The binder covers a surface of serine acetyltransferase, an enzyme of cysteine biosynthesis, here from Eubacteriales. This surface consists mostly of loops, with a few strand residues along one side, and it mixes hydrophobic side chains, charges and exposed backbone.

Target sequence: MLEINMDHFRLFGNEKIAIRSFKDYRFLYMYCWRKIKAGSRMTLLYKVILKNLRRHYHIEIPYTVEIGEGFSMDHAYDITINSKAIIGKNVTMYKGSTIGCDAKGVPVLGDLVYVGLNATIVGGVRIGNNVLIAANSFVNFNVPSNSVVLGNPGQIHFKENSTKGYLLNIVR

Starting binder, a three-helix miniprotein: MDKLIKKYLKEYKEMNKESKNGKYNGKDIAKSWQAWYDFDKRMLEKMKKSPTKSKELKRLISEMERDLESDKKFLEKLKKRDQ

Computed backbone of the complex, before any changes:
């Protein structure tokens, strides 16, 4: 699958999947996740693997989430995404980050979004492209493209190339 | 920073303040997304008509065009679900 190769590129800087690539549980997680979503004949095996990874690392990403190619997790631990969220290309979520729902709906994230350590995005909000959500930020409002969000409650600051240096190995 | 970008961000923040003060349900969610779509479309049209465009304004225009196309598709989905 092209998406899996793009996810591999985000982690390792190349698209060529090797046996050793599966020693990185971040890649193993996304590989199994995308195979399940595509309806693989080996879905039961992949679900067992993901259940084990969920128990050890507390990564909760339902298969109903729409995730564009080139998704990565940094220090992948305690990461949660609501089942109805929509996530674009080249998104990275750091340890402890959450994309959650509220009464107003679920977030929609564009491309080139970095969700920092323990950052929270909740509700029926739209996050644009090239957006850095700083560590410990709380976001329950829309964020335009080319922004940095700082703080709890979050504050929007315009910044071109806001994710430069945070998003590695960007997929075209 | 470009004057049109400053104006856009100021109005964007005001829209966010109005949204935080409102109550929403299923139909209100679709109405809210429609309002944000209409706002971005209006601002984009103003930006495109500017006779002189900075590099940062040109980049924002490009991103907003992509955002609006995605938002239109999402809004169509949302309206069908909430009927």
């Amino acid at each position: 699958m092209l998406e899996i190769n793009m996810d591999h590129f985000r982690l390792f800087g190349n698209e060529k999947i090797a046996i050793r690539s599966f020693k990185d549980y971040r890649f193993l997680y996304m590989y199994c996740w995308r195979k399940i979503k595509a309806g693989s004949r080996m879905t039961l095996l992949y679900k067992v693997i993901l259940k084990n990874l969920r128990r050890h690392y507390h990564i909760e990403i339902p298969y109903t989430v729409e995730i564009g190619e080139g998704f990565s997790m940094d220090h992948a631990y305690d990461i949660t995404i609501n089942s109805k969220a929509i996530i674009g290309k080249n998104v990275t979520m750091y340890k402890g980050s959450t994309i959650g729902c509220d009464a107003k709906g679920v977030p929609v994230l564009g491309d080139l979004v970095y969700v920092g350590l323990n950052a929270t995005i909740v509700g029926g909000v739209r996050i644009g492209n090239n957006v850095l959500i700083a560590a410990n930020s709380f976001v329950n409002f829309n964020v335009p493209s080319n922004s940095v969000v700082l703080g709890n409650p979050g504050q929007i600051h315009f910044k071109e190339n806001s994710t430069k240096g945070y998003l590695l190995n960007i997929v075209r | 920073m470009d004057k049109l970008i400053k104006k856009y961000l100021k109005e964007y923040k005001e829209m966010n303040k109005e949204s935080k003060n409102g109550k929403y349900n299923g139909k209100d969610i679709a109405k809210s997304w429609q309002a944000w779509y209409d706002f971005d479309k209006r601002m984009l049209e103003k930006m495109k008509k500017s006779p002189t465009k900075s590099k940062e304004l040109k980049r924002l225009i490009s991103e907003m065009e992509r955002d609006l196309e995605s938002d239109k598709k999402f809004l169509e989905k949302l309206k069908k679900r909430d009927q």

All structures here are predicted, and each effect is computed from the modelled interface rather than measured. Every round mutates the parent, the best design so far, and is compared with it. The binder has 83 residues, so higher numbers belong to the target, and lower ones to the binder unless stated.

## Round 1

What happens with Asn16 to Asp and Leu60 to Phe? The predicted effect is neutral, and the parent stays. In helix 1, Asp16 keeps the contacts with Phe141 and the Asn142 backbone and adds another hydrogen bond to Asn142. In helix 3, Phe60 reaches Phe158. These extra contacts bring no net benefit.

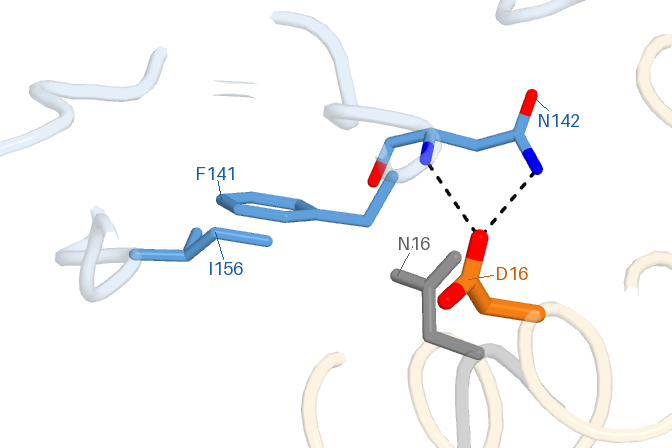
Asn16 to Asp near Phe141, Asn142 and Ile156, with the old side chain gray, the new one orange and target residues blue. The close-ups each come from a single predicted structure, whose polar contacts are dashed; some don't hold up in repeat predictions, and the text doesn't count them.

## Round 2

How do Gly26 to Ala and Glu56 to Gln fare? The pair scores above the parent and replaces it. Ala26, in a loop, rests against Lys104, where glycine had no steady contact. Glu56 sat near the like charge of Glu160, whereas neutral Gln56 lies against Phe158. Less repulsion and added packing are both plausible reasons.

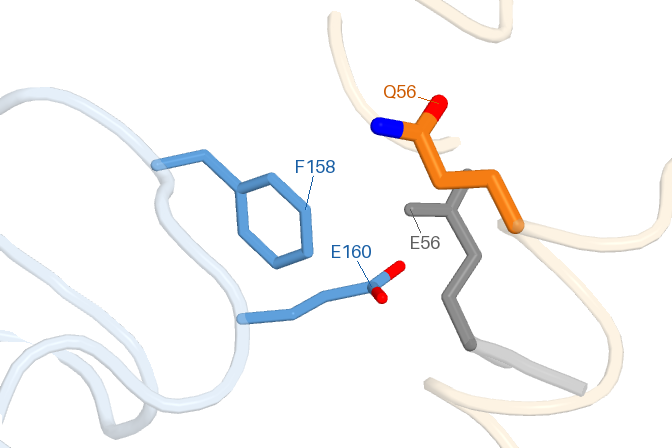
Glu56 to Gln beside Phe158 and Glu160.

## Round 3

What follows from Leu9 to Gln and Ile29 to Met? The predicted effect is strongly negative, and the binder can no longer be placed reliably. Leu9 packed against Phe158, while Ile29 in helix 2 had no stable contact. Putting a polar amide against an aromatic ring is the likelier cause.

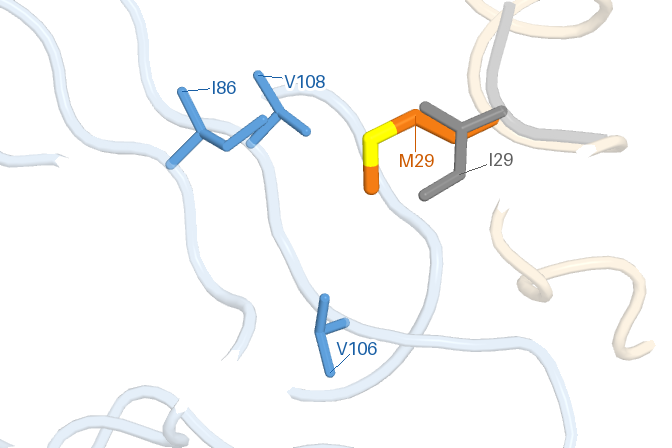
Ile29 to Met, overlaid on the earlier pose, near Ile86, Val106 and Val108.

## Round 4

What about Ile29 to Gln with Phe74 to His? The predicted effect is positive, and both mutations are carried forward. Neither old side chain had a steady partner in the parent. Now Gln29 hydrogen-bonds to the Val106 backbone and His74 packs against Val108. Elsewhere, Trp36 and Asp40 engage Arg126, and Gln56 trades Phe158 for a hydrogen bond to Glu160. Either mutation could be responsible.

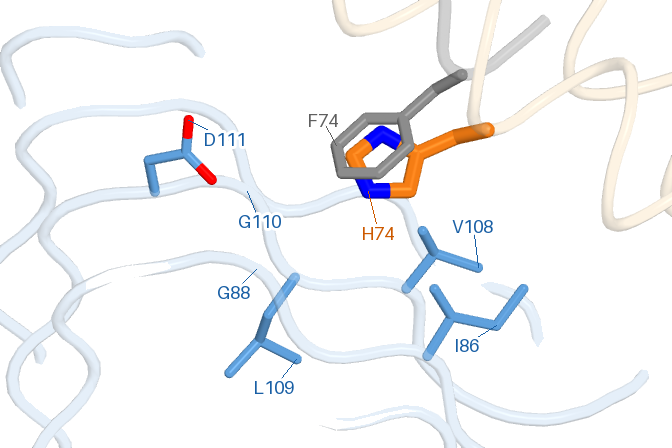
Phe74 to His, with Ile86, Val108 and Asp111 among its neighbors.

## Round 5

Where do Tyr12 to Asn and Gln29 to Arg lead? This variant scores far below the parent. Tyr12 lay across Asn142, Val143 and Pro144 and hydrogen-bonded to the Val143 backbone; the shorter asparagine reaches only Pro144. Arg29 preserves the bond to Val106, so suspicion falls mainly on the missing ring.

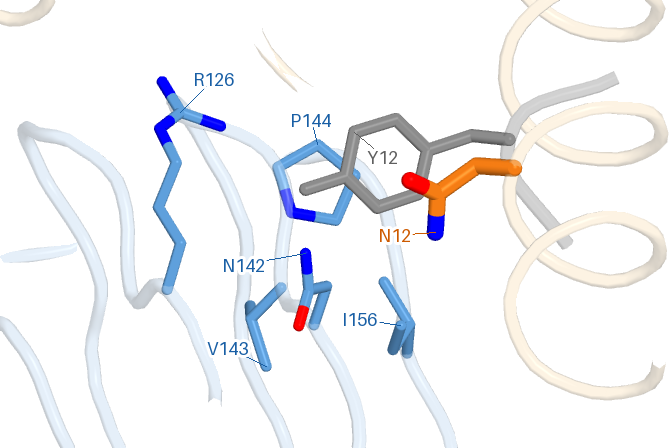
Tyr12 to Asn beside Arg126, Asn142, Val143 and Pro144.

## Round 6

What comes of Leu9 to Thr and Asp71 to Glu? The predicted effect is negative. Threonine only grazes Phe158, while the longer Glu71 retains the salt bridge to Arg126 and packs against it too. Weaker hydrophobic cover at position 9 may explain the drop, though Trp36 also leaves Arg126.

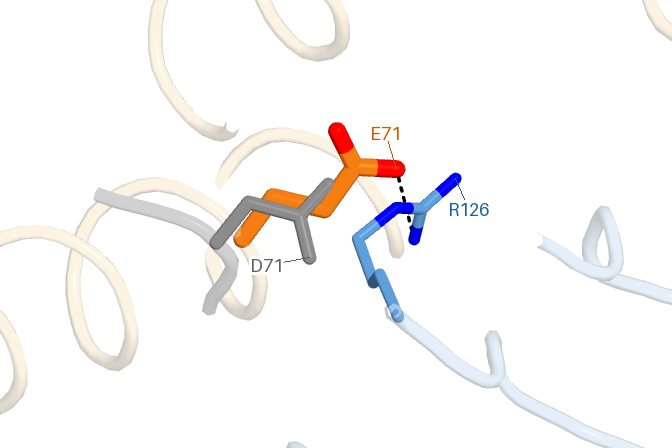
Asp71 to Glu next to Arg126.

## Round 7

How does the design respond to Trp36 to Asn and Arg81 to Leu? It scores well below the parent, a large drop. Trp36 spanned Arg126 and Asn142, but asparagine touches only Arg126. At the end of helix 3, Leu81 finds Ile86 but gives up arginine's packing and backbone hydrogen bond at Lys84. Tyr12 also loses its bond to Val143, so several losses may contribute.

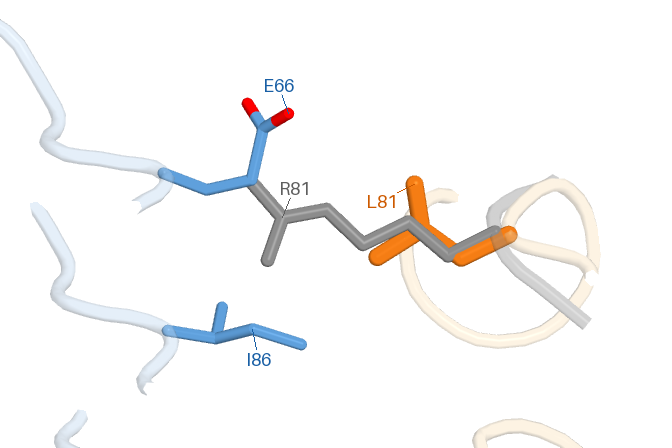
Arg81 to Leu, with the old binder overlaid on the new pose, near the target's Glu66 and Ile86.

## Round 8

What do Leu9 to Pro and Glu63 to Asp do? Their predicted effect is strongly negative, leaving no trustworthy pose. Proline lacks a backbone NH and could distort helix 1 where leucine met Phe158. Aspartate may also be too short for Glu63's hydrogen bond to Asn146.

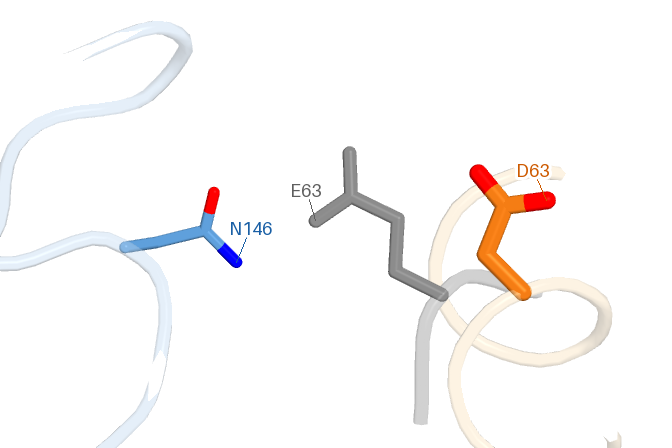
Glu63 to Asp, overlaid on the earlier pose, near Asn146.

## Round 9

How about Gln29 to Met with Glu63 to Arg? The result scores below the parent. Met29 packs against Val108 and Gly124, but its side chain cannot replace the hydrogen bond to Val106. Arg63 swaps a hydrogen bond to Asn146 for one to the Glu160 backbone, and Asp67 loses Asn129 packing and its Ser145 bond. The original polar pairings seem to fit better.

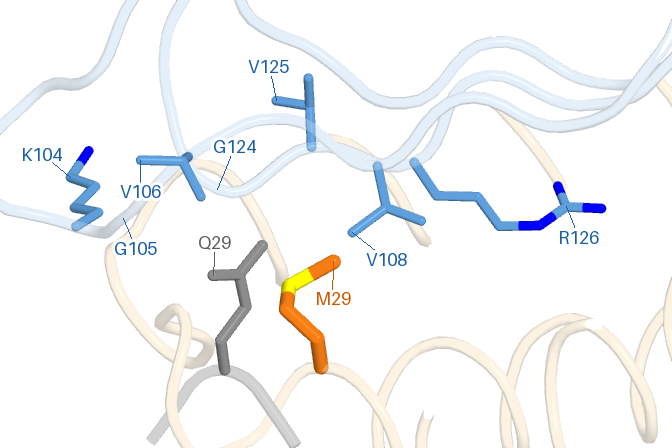
Gln29 to Met near Val106, Val108 and Gly124.

## Round 10

What is the effect of Tyr12 to Val and Tyr37 to Gln? The prediction is strongly negative. Like asparagine earlier, Val12 retains only Pro144 and loses the Val143 hydrogen bond. Tyr37 had merely brushed Arg126, and Gln37 has no steady contact. Two similar losses suggest that position 12 needs tyrosine's reach.

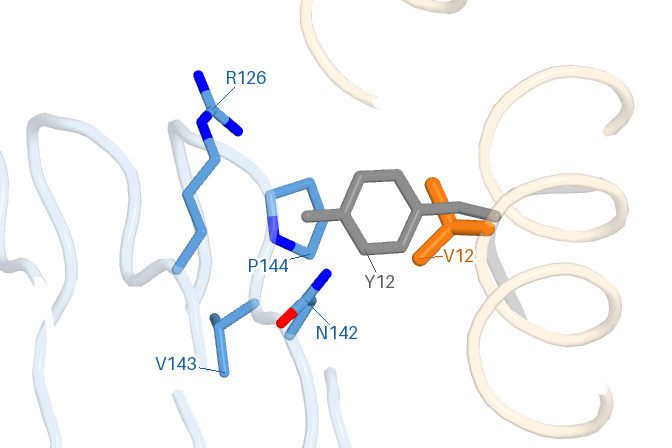
Tyr12 to Val beside Arg126, Asn142, Val143 and Pro144.

## Round 11

What results from Arg59 to Asn and Asp67 to Tyr? The variant scores about level with the parent, which stays. Asn59 gives up the salt bridge to Glu160. Tyr67 packs against Asn129 and Ser145 instead of hydrogen-bonding to them, and Asp71 picks up a bond to Asn129. Either this region is tolerant or gains and losses cancel.

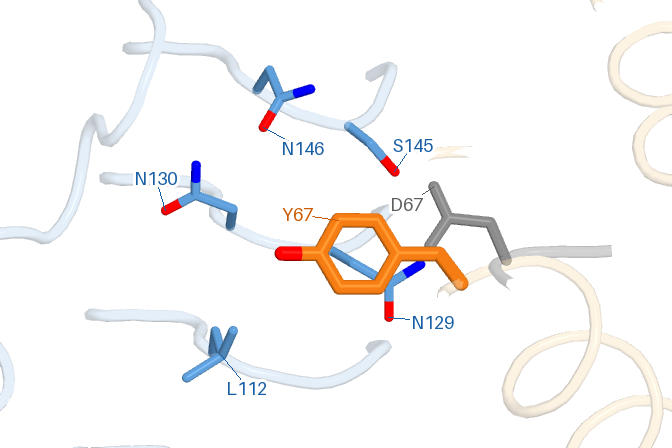
Asp67 to Tyr near Asn129, Ser145 and Asn146.

## Round 12

How do Leu9 to Ala and Tyr12 to Gly turn out? They score far below the parent, with no dependable pose. Together they remove the side chains covering Phe158 and the stretch from Asn142 to Pro144, probably stripping helix 1 of its main hold. Glycine may also destabilize the helix.

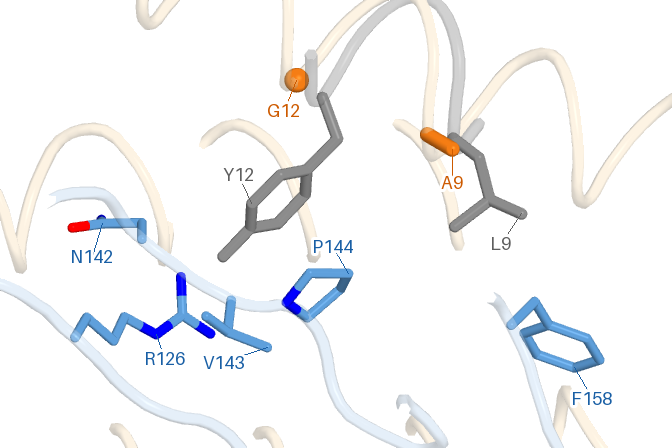
Tyr12 to Gly and Leu9 to Ala, overlaid on the earlier pose, near Asn142, Val143, Pro144 and Phe158.

## Round 13

What happens with Asn25 to Ser and Arg81 to Lys? The predicted effect is large and negative. Ser25 loses a marginal contact with Lys104. Lys81 keeps the positive charge but neither of arginine's contacts with Lys84, suggesting that charge alone is insufficient. Gln29 also loses its bond to Val106. These changes only partly explain so large a drop.

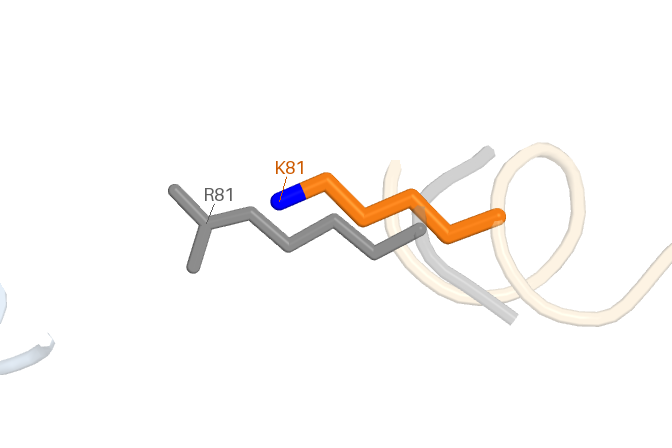
Arg81 to Lys, with the old binder overlaid on the new pose and no target residue close enough to draw.

## Round 14

Where do Leu9 to Tyr and Arg81 to Lys leave the design? It scores below the parent. Tyr9 keeps Phe158, adds Pro144 and Ile156, and hydrogen-bonds to Ser145, Asn146 and Ser147. However, Lys81 again has no steady partner, and the bonds from Tyr12 to Val143 and Gln29 to Val106 disappear. Those losses may outweigh the new contacts; Tyr9's own effect is unresolved.

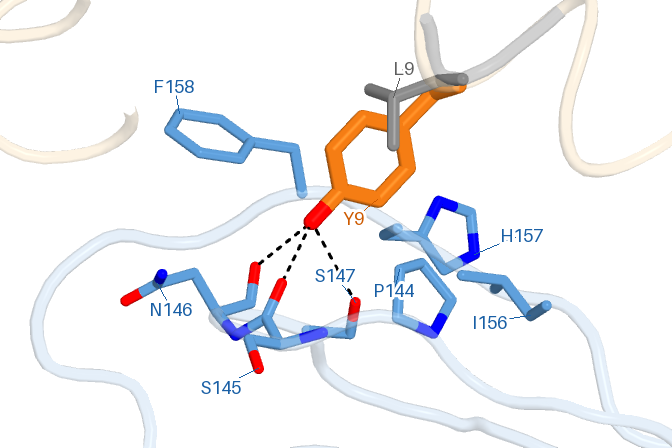
Leu9 to Tyr, with Pro144, Ser145, Asn146, Ser147, Ile156 and Phe158 around it.

## Round 15

What comes of Trp33 to Phe and Arg81 to Asp? The predicted effect is negative. In helix 2, the smaller ring still packs against Val108 and Arg126, although Trp36 loses its packing and Asp40 its salt bridge with Arg126. Asp81 abandons Lys84, as the other replacements for arginine did, which makes it a plausible cause.

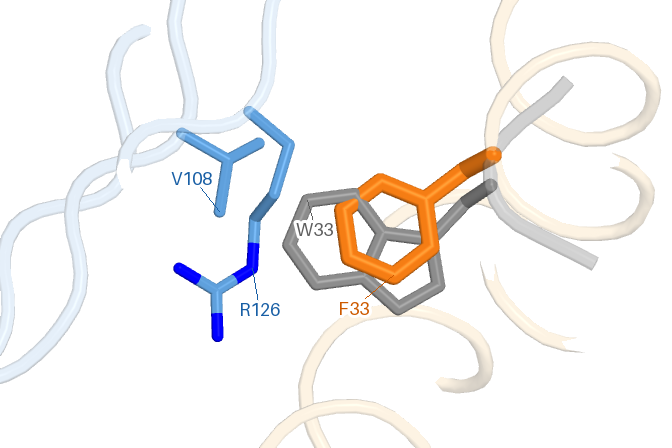
Trp33 to Phe beside Val108 and Arg126.

## Round 16

How do Trp33 to Phe and Ser70 to Val fare? This pair scores far above the parent and takes its place. Phe33 keeps both of tryptophan's partners, and Val70 packs against Asp111, which serine hardly reached. Ser19 and Ala26 gain backbone hydrogen bonds with Lys104 and Ala103, and Gln29 settles against Gly105.

The same two Arg126 contacts vanish as in round 15, so they appear dispensable. Both variants carry Phe33, so their difference lies in adding Val70, keeping Arg81, or both.

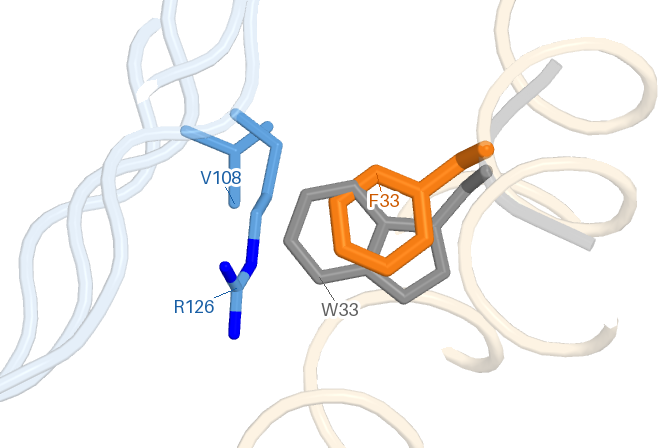
Trp33 to Phe with Val108 and Arg126.

## The resulting design

The round 16 design is the overall best, scoring far above the start with a confidently predicted interface. It carries Gly26 to Ala, Ile29 to Gln, Trp33 to Phe, Glu56 to Gln, Ser70 to Val and Phe74 to His.

Final sequence: MDKLIKKYLKEYKEMNKESKNGKYNAKDQAKSFQAWYDFDKRMLEKMKKSPTKSKQLKRLISEMERDLEVDKKHLEKLKKRDQ

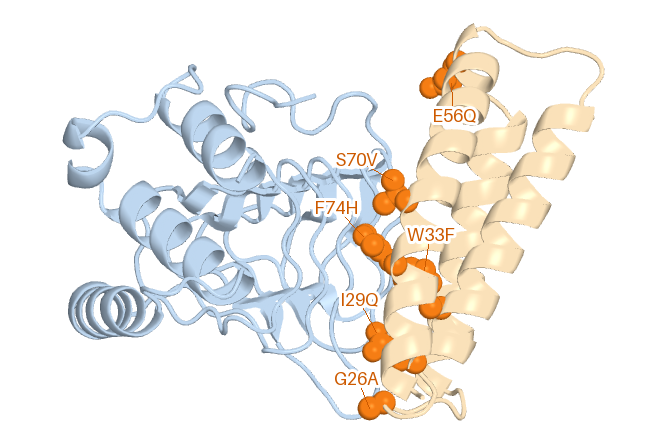
The final complex, with the target pale blue, the binder pale orange and side chains that differ from the start as orange spheres.

## What this target wants

Because mutations came in pairs, single-position preferences are inferences. On helix 1, the predictions favor leucine at 9 against Phe158 and tyrosine at 12 across Asn142 to Pro144. In the loop and helix 2, they favor alanine at 26 near Ala103, glutamine at 29 bonding to the Val106 backbone, and aromatic rings at 33 and 36 covering Val108, Arg126 and Asn142.

Along helix 3, they favor neutral glutamine at 56 near Glu160, valine at 70 against Asp111, an acid at 71 facing Arg126, histidine at 74 on Val108, and arginine at 81 reaching the Lys84 backbone. Positions 16, 59, 60 and 67 appear more forgiving.

The predictions argue against shrinking Tyr12, putting proline or a small or polar residue at 9, and replacing Arg81, even with lysine. They also caution against gaining new contacts at the expense of established hydrogen bonds to the target's backbone.